User: The target is a DUF7793 domain-containing protein from Thalassotalea.

Target sequence: MIQNQHGCVHIECQGNIIIATLTGAFNDLGANTYAQGVEKVVESFHENKYAILVDNTKLEGGTPEAYQIVEQHNQWLNSTSLVAKAFVVRSEVTTNLIKSLSPSVNQQTTKSFNEKSEAMKWLQTLLK

Starting nanobody, numbered sequentially like the target: QVQLVESGGRLVQTGGSLRLSCAASGDTLNNYLIGWFRQAPGKEREFVAAIRWFLGLTYYADSVAGRFTISRDNAKNTVALQMNSLKPEDTAIYYCAAIRGTAGRRNADYWGQGTQVTVSS

Folding the sequences together gives this model.
């Protein structure tokens, strides 16, 4: 049985900052698209320091299987040259849920923001 | 504590095909890239291909892209490298490797013993 992907992922870069925008509710296929997309960009940076901005303002949640994929993704990130991750959210509830369902985030330098521009400034400062 | 055992290396003709296998045992593979490096005589060991065990995402060196395919079998805890359109420059000892982090590293956390692949003219 072939299942459709749920959740939309847009990935772009500004220098060594990966900007991922997550929209909707995610199943395992959607989470896999997110994880693979980010990991491919990280590989293209080789061993250079980088940062991630995750725009969760339109994130509506995910299945348990999606969060398992996100946890494995975060375990992998913790073995790379990630300097910091910024979460752009409408509510801290979203960030707290992500940290609860992916404990490996707690090993990362993270901060939540209501505005993307403030998140970008923070990441740019840490990459210098 | 990951142990890796390669098999399948042999002599083949240019243009031929060969399938290598790597049996993995020990700790969970979920956090690893499992893959292959090779070392030709007089050269440094180079990355060939890897698979992100949990996600299934694959990585290939430019020199083998389109000719080699890496795959995994979760039930058998094995990784296979299907090598097609073989060239004399593919002659090398092929090592299975387990890597935490990015695939492009020269060093792995665990190595197999290697299997010889020889491609004749």

Reply: All structures and binding effects here come from computation rather than measurement.

User: In the first trial, does Asn31Gln+Leu57Asn+Ala103Asn tighten or loosen binding?

Reply: It is predicted to loosen it greatly. In the starting binder, Asn31 in CDR1 hydrogen-bonds to target Gln75, Leu57 in CDR2 rests against target Gln36 and Lys40, and the backbone of Ala103 in CDR3 bonds to target Glu43. The variant has no reliable placement, so the damage cannot be traced to one edit. The start remains the current lead.

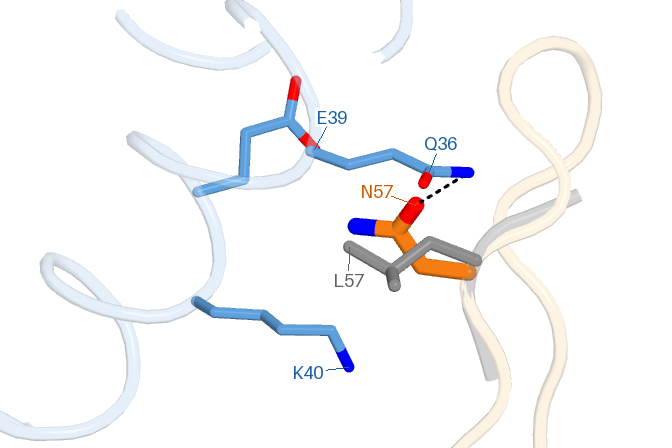
Leu57Asn beside target Gln36, Glu39 and Lys40, with the old side chain gray, the new one orange and target residues blue. Only one of the repeated predictions is pictured each time, with dashes for its possible hydrogen bonds; the description keeps to bonds found in a majority of the models.

User: Claim: Arg52Tyr+Gly56Leu+Arg100Ser improves on the current lead. Agree or disagree?

Reply: Disagree; predicted binding is far worse. Binder Arg52 in CDR2 forms a salt bridge with target Glu39, bonds to the Gln72 backbone and lies against Trp76. Binder Gly56 and Arg100 only graze the target. Losing the arginine at 52 is a plausible cause, but the variant's position is too uncertain to tell.

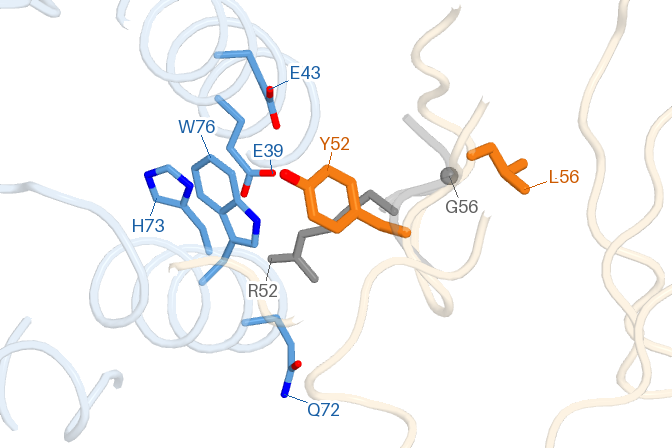
Arg52Tyr+Gly56Leu overlaid on the earlier pose, near target Glu39, Gln72 and Trp76.

User: Is complex formation favored or disfavored by Arg52Lys?

Reply: Strongly disfavored in the model, with no dependable pose. Lysine keeps the positive charge, so charge alone seems insufficient. Arginine's longer reach and flat, multi-donor tip probably help it engage target Glu39, Gln72 and Trp76 together.

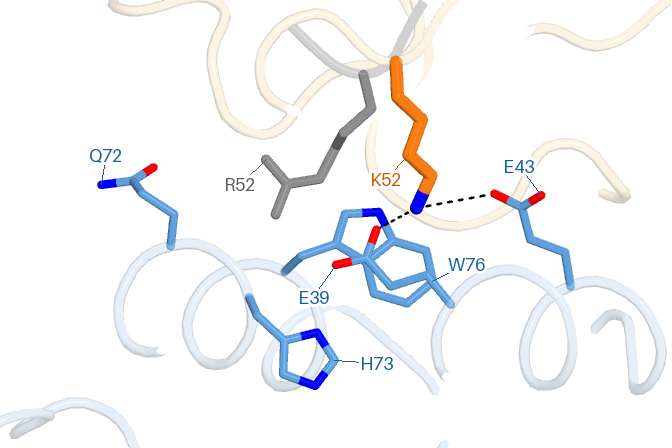
Arg52Lys near target Glu39, Gln72 and Trp76.

User: Does Leu55Phe+Ala103Ile bind more tightly or more loosely?

Reply: Much more tightly, by prediction, and it becomes the current lead. Binder Leu55 in CDR2 touches target Ala35 and makes a backbone bond to Gln36. Phe55 lacks that bond but spreads across the helical surface of Asn32, Ala35, Gln36, Glu39 and Ile69. Binder Ile103 keeps the backbone bond to target Glu43 and adds packing against it. The extra buried surface probably outweighs the losses, which include Arg52's bond to target Gln72, though neither edit can take sole credit.

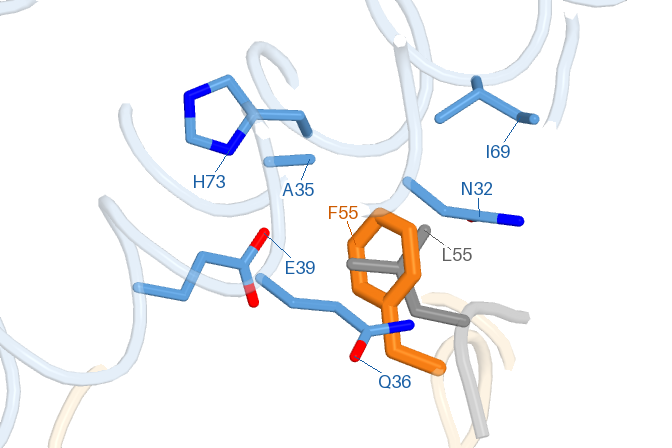
Leu55Phe among target Asn32, Ala35, Gln36, Glu39 and Ile69.

User: Claim: Leu33Tyr+Ile34Val+Phe54Tyr makes a better binder. Agree?

Reply: Agree; it is predicted to bind better and takes over as the current lead. In CDR1, Tyr33 keeps leucine's contact with target Trp76 while also packing on and hydrogen-bonding to Glu43, a natural role for a ring with a hydroxyl. Binder Tyr54 stays against target Gln72 but loses Ile69, and position 34 makes no lasting contact. Tyr33 is the likeliest contributor, but it is not isolated.

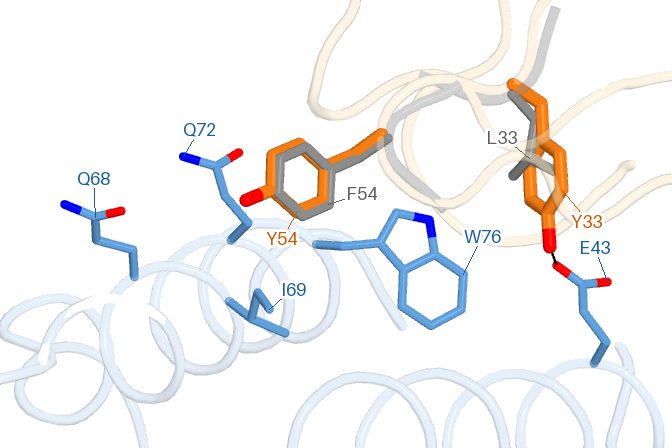
Phe54Tyr and Leu33Tyr with target Glu43, Ile69, Gln72 and Trp76.

User: Is the complex favored or disfavored by Leu57Val+Gly101Asn?

Reply: Heavily disfavored, the model suggests, and no convincing arrangement emerges. Valine shortens the side chain that reaches target Gln36 and Lys40, while asparagine adds bulk where the binder's CDR3 backbone bonds to target Trp76. Either could be responsible.

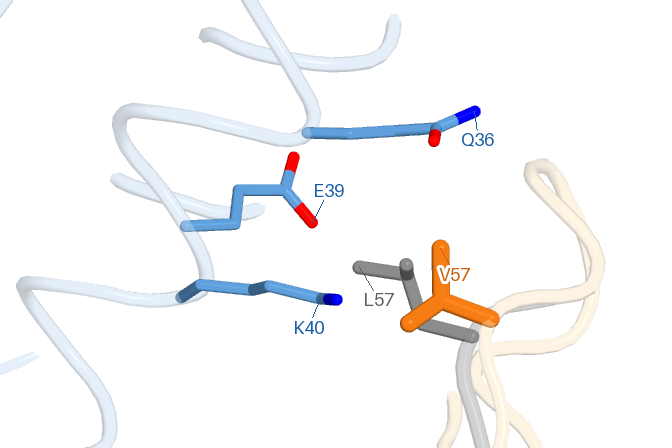
Leu57Val beside target Gln36, Glu39 and Lys40.

User: Is binding tighter or looser with Tyr33Lys+Arg52Phe?

Reply: Looser, as computed. Binder Lys33 trades tyrosine's hydrogen bond for a salt bridge with target Glu43 and loses Trp76. Binder Phe52 lies against target Glu39 and Trp76 but cannot form arginine's salt bridge. A pose survives without Arg52, yet the new contacts apparently fail to repay those lost.

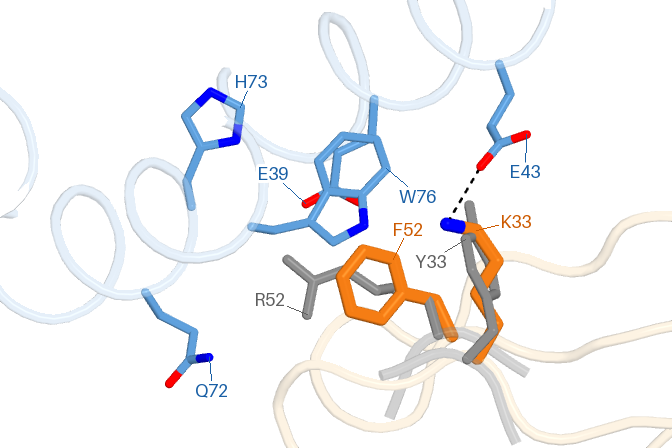
Arg52Phe and Tyr33Lys near target Glu39, Glu43 and Trp76.

User: Claim: Tyr54Leu+Gly101Glu+Ile103Met beats the current lead. Agree?

Reply: Disagree; expected binding is much weaker. The edits remove the binder's ring at target Gln72, put a charged side chain by Trp76 and alter the residue against Glu43. Without a trustworthy structure, their effects cannot be separated.

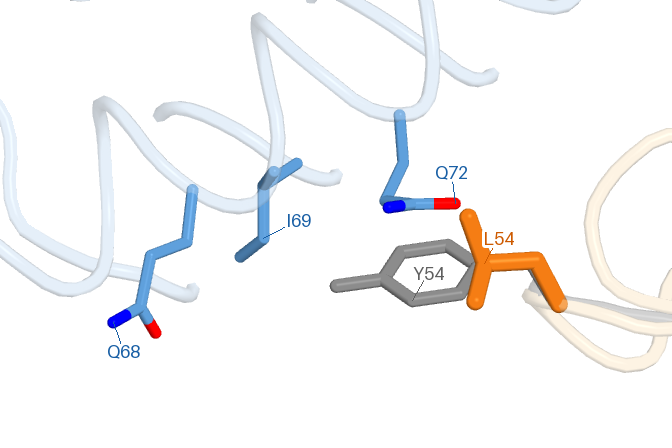
Tyr54Leu overlaid on the earlier pose, near target Gln68, Ile69 and Gln72.

User: Does Arg52Leu+Gly104Lys+Arg105Tyr favor or disfavor the complex?

Reply: It sharply disfavors it in the prediction, leaving the binder's placement unresolved. In CDR3, Gly104 only brushes target Glu47 and Arg105 has no steady contact. Suspicion therefore falls on Leu52, which cannot pair with target Glu39, although the other edits may matter too.

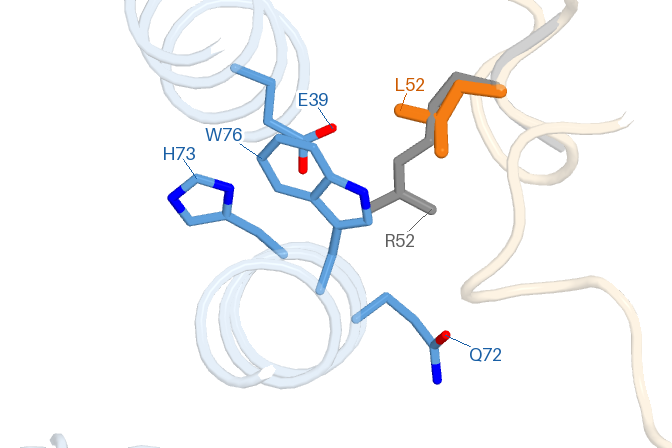
Arg52Leu overlaid on the earlier pose, near target Glu39, Gln72 and Trp76.

User: Does Tyr59Ile tighten or loosen binding?

Reply: It loosens predicted binding. Both side chains at this CDR2 position touch target Glu43, but with isoleucine the nearby binder Leu57 loses target Gln36. The broad ring may cover Glu43 better and support its neighbor.

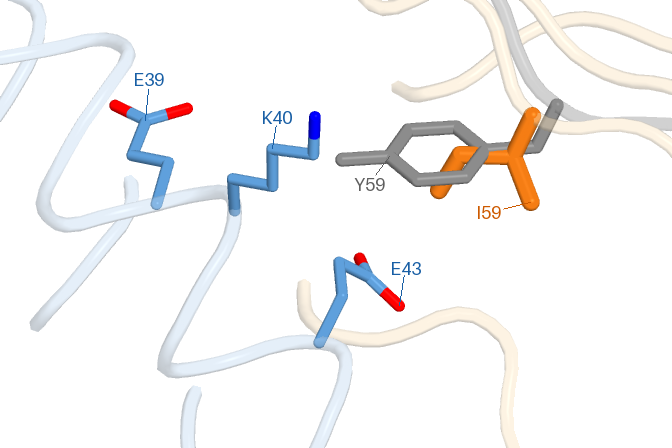
Tyr59Ile beside target Glu39, Lys40 and Glu43.

User: Claim: Gly101Asp is an improvement. Agree?

Reply: Disagree; it is modelled as far worse, with no settled pose. Binder Gly101 bonds to target Trp76 through its backbone, and such a close approach may leave no room for a side chain, charged or otherwise.

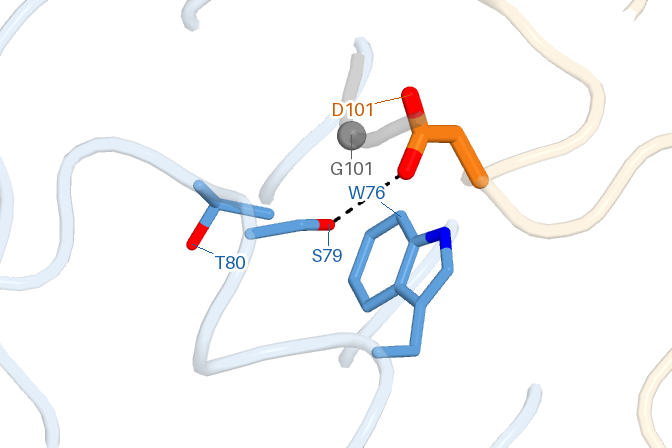
Gly101Asp near target Trp76, Ser79 and Thr80.

User: Is complex formation favored or disfavored by Gly101Ile?

Reply: Strongly disfavored, by computation, and the docking is again uncertain. A hydrophobic side chain by target Trp76 fails as the acidic one does, which points to size or backbone shape as the problem.

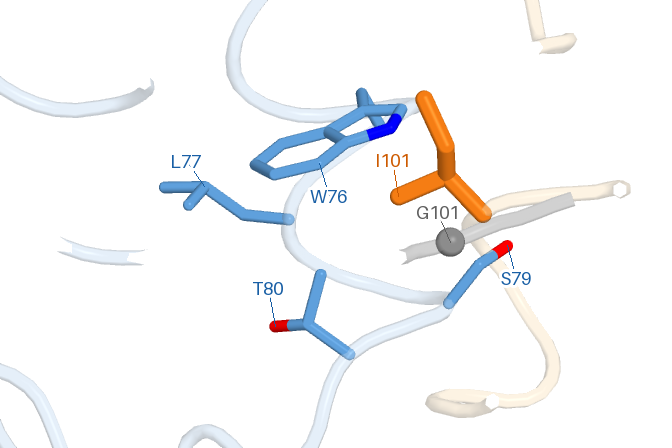
Gly101Ile overlaid on the earlier pose, near target Trp76, Leu77, Ser79 and Thr80.

User: Does Gly101Tyr bind more tightly or more loosely?

Reply: Far more loosely in the prediction, without a credible pose. A ring could in principle stack on target Trp76, but glycine's small size or backbone freedom appears to matter more.

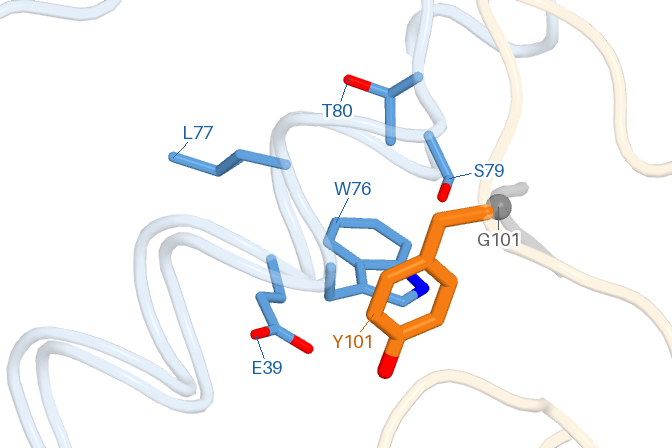
Gly101Tyr overlaid on the earlier pose, near target Trp76, Ser79 and Thr80.

User: Claim: Gly104Asn binds better than the current lead. Agree?

Reply: Agree; predicted binding improves, and this becomes the current lead. Where glycine scarcely reaches Glu47 in a target loop, Asn104 rests against it, and binder Phe55 regains a contact with target Asn32. This position evidently has room, and a neutral amide plausibly suits the acidic neighbor.

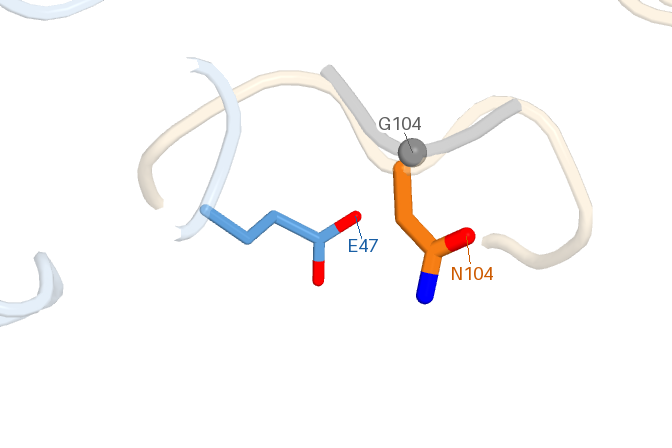
Gly104Asn beside target Glu47.

User: Is the complex favored or disfavored by Tyr33Leu+Tyr54Phe+Phe55Leu?

Reply: Greatly disfavored, according to the model. Back at their starting identities, binder Leu33 loses the Glu43 hydrogen bond and hardly meets target Trp76, while Leu55 gives up target Asn32, Ile69 and His73, despite recovering its backbone bond to Gln36. At binder position 54, both rings now touch target Ile69 and Gln72. The contacts thus implicate the lost rings at 33 and 55.

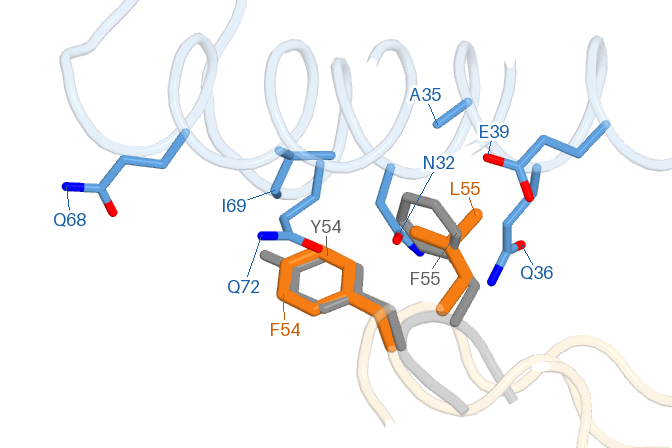
Phe55Leu and Tyr54Phe near target Asn32, Ala35, Gln36, Ile69 and Gln72.

User: Is binding tighter or looser with Leu57Tyr?

Reply: Neither; it is predicted to bind about as well, so the current lead stays. Binder Tyr57 keeps target Gln36 and Lys40 and adds packing and a hydrogen bond to Glu39. Binder Asn104 gains a bond to target Glu47, but Phe55 loses target His73. The contacts do not clearly explain why the gains bring no benefit.

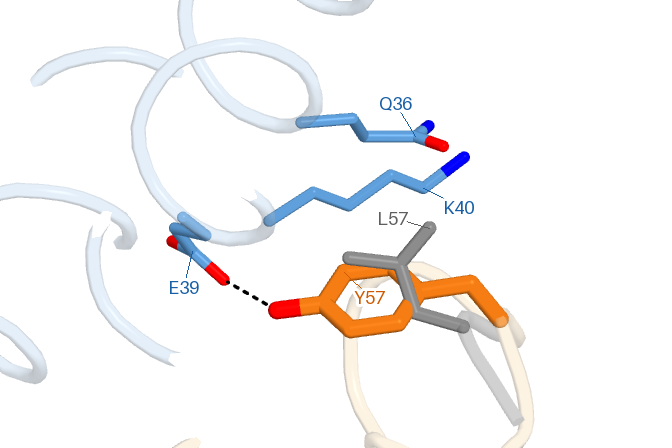
Leu57Tyr beside target Gln36, Glu39 and Lys40.

User: Which design is best overall, and what does this target want?

Reply: The best carries Leu33Tyr+Ile34Val+Phe54Tyr+Leu55Phe+Ala103Ile+Gly104Asn. Its interface is modelled with confidence, and it is predicted to bind far better than the start.

Final sequence: QVQLVESGGRLVQTGGSLRLSCAASGDTLNNYYVGWFRQAPGKEREFVAAIRWYFGLTYYADSVAGRFTISRDNAKNTVALQMNSLKPEDTAIYYCAAIRGTINRRNADYWGQGTQVTVSS

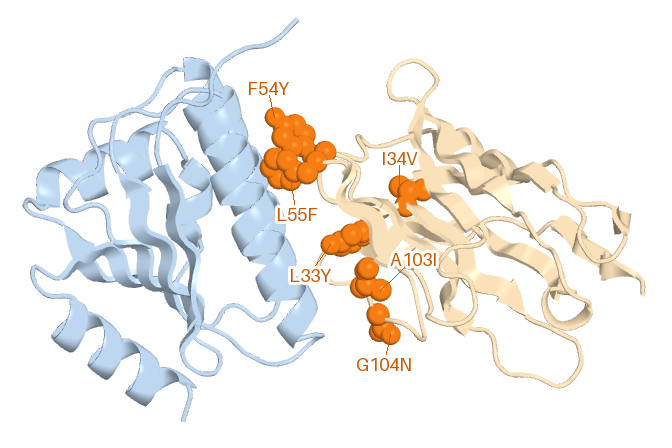
The final complex, with the target pale blue, the binder pale orange and side chains that differ from the start as orange spheres.

The predictions favor a binder that covers the target's helices with aromatic rings: Tyr33 across target Glu43 and Trp76, Phe55 over the patch around Ala35 and Ile69, a ring at 54 against Gln72, and Tyr59 on Glu43. They favor Arg52 to pair with target Glu39, and Gly101 to bring the backbone up to Trp76. Binder Asn104 helps beside target Glu47, Ile103 fits against Glu43 though its own share is unknown, and position 57 accepts leucine or tyrosine.

They argue against adding a side chain at 101, replacing Arg52 even with lysine, and trading the rings at 33, 55 and 59 for aliphatic side chains.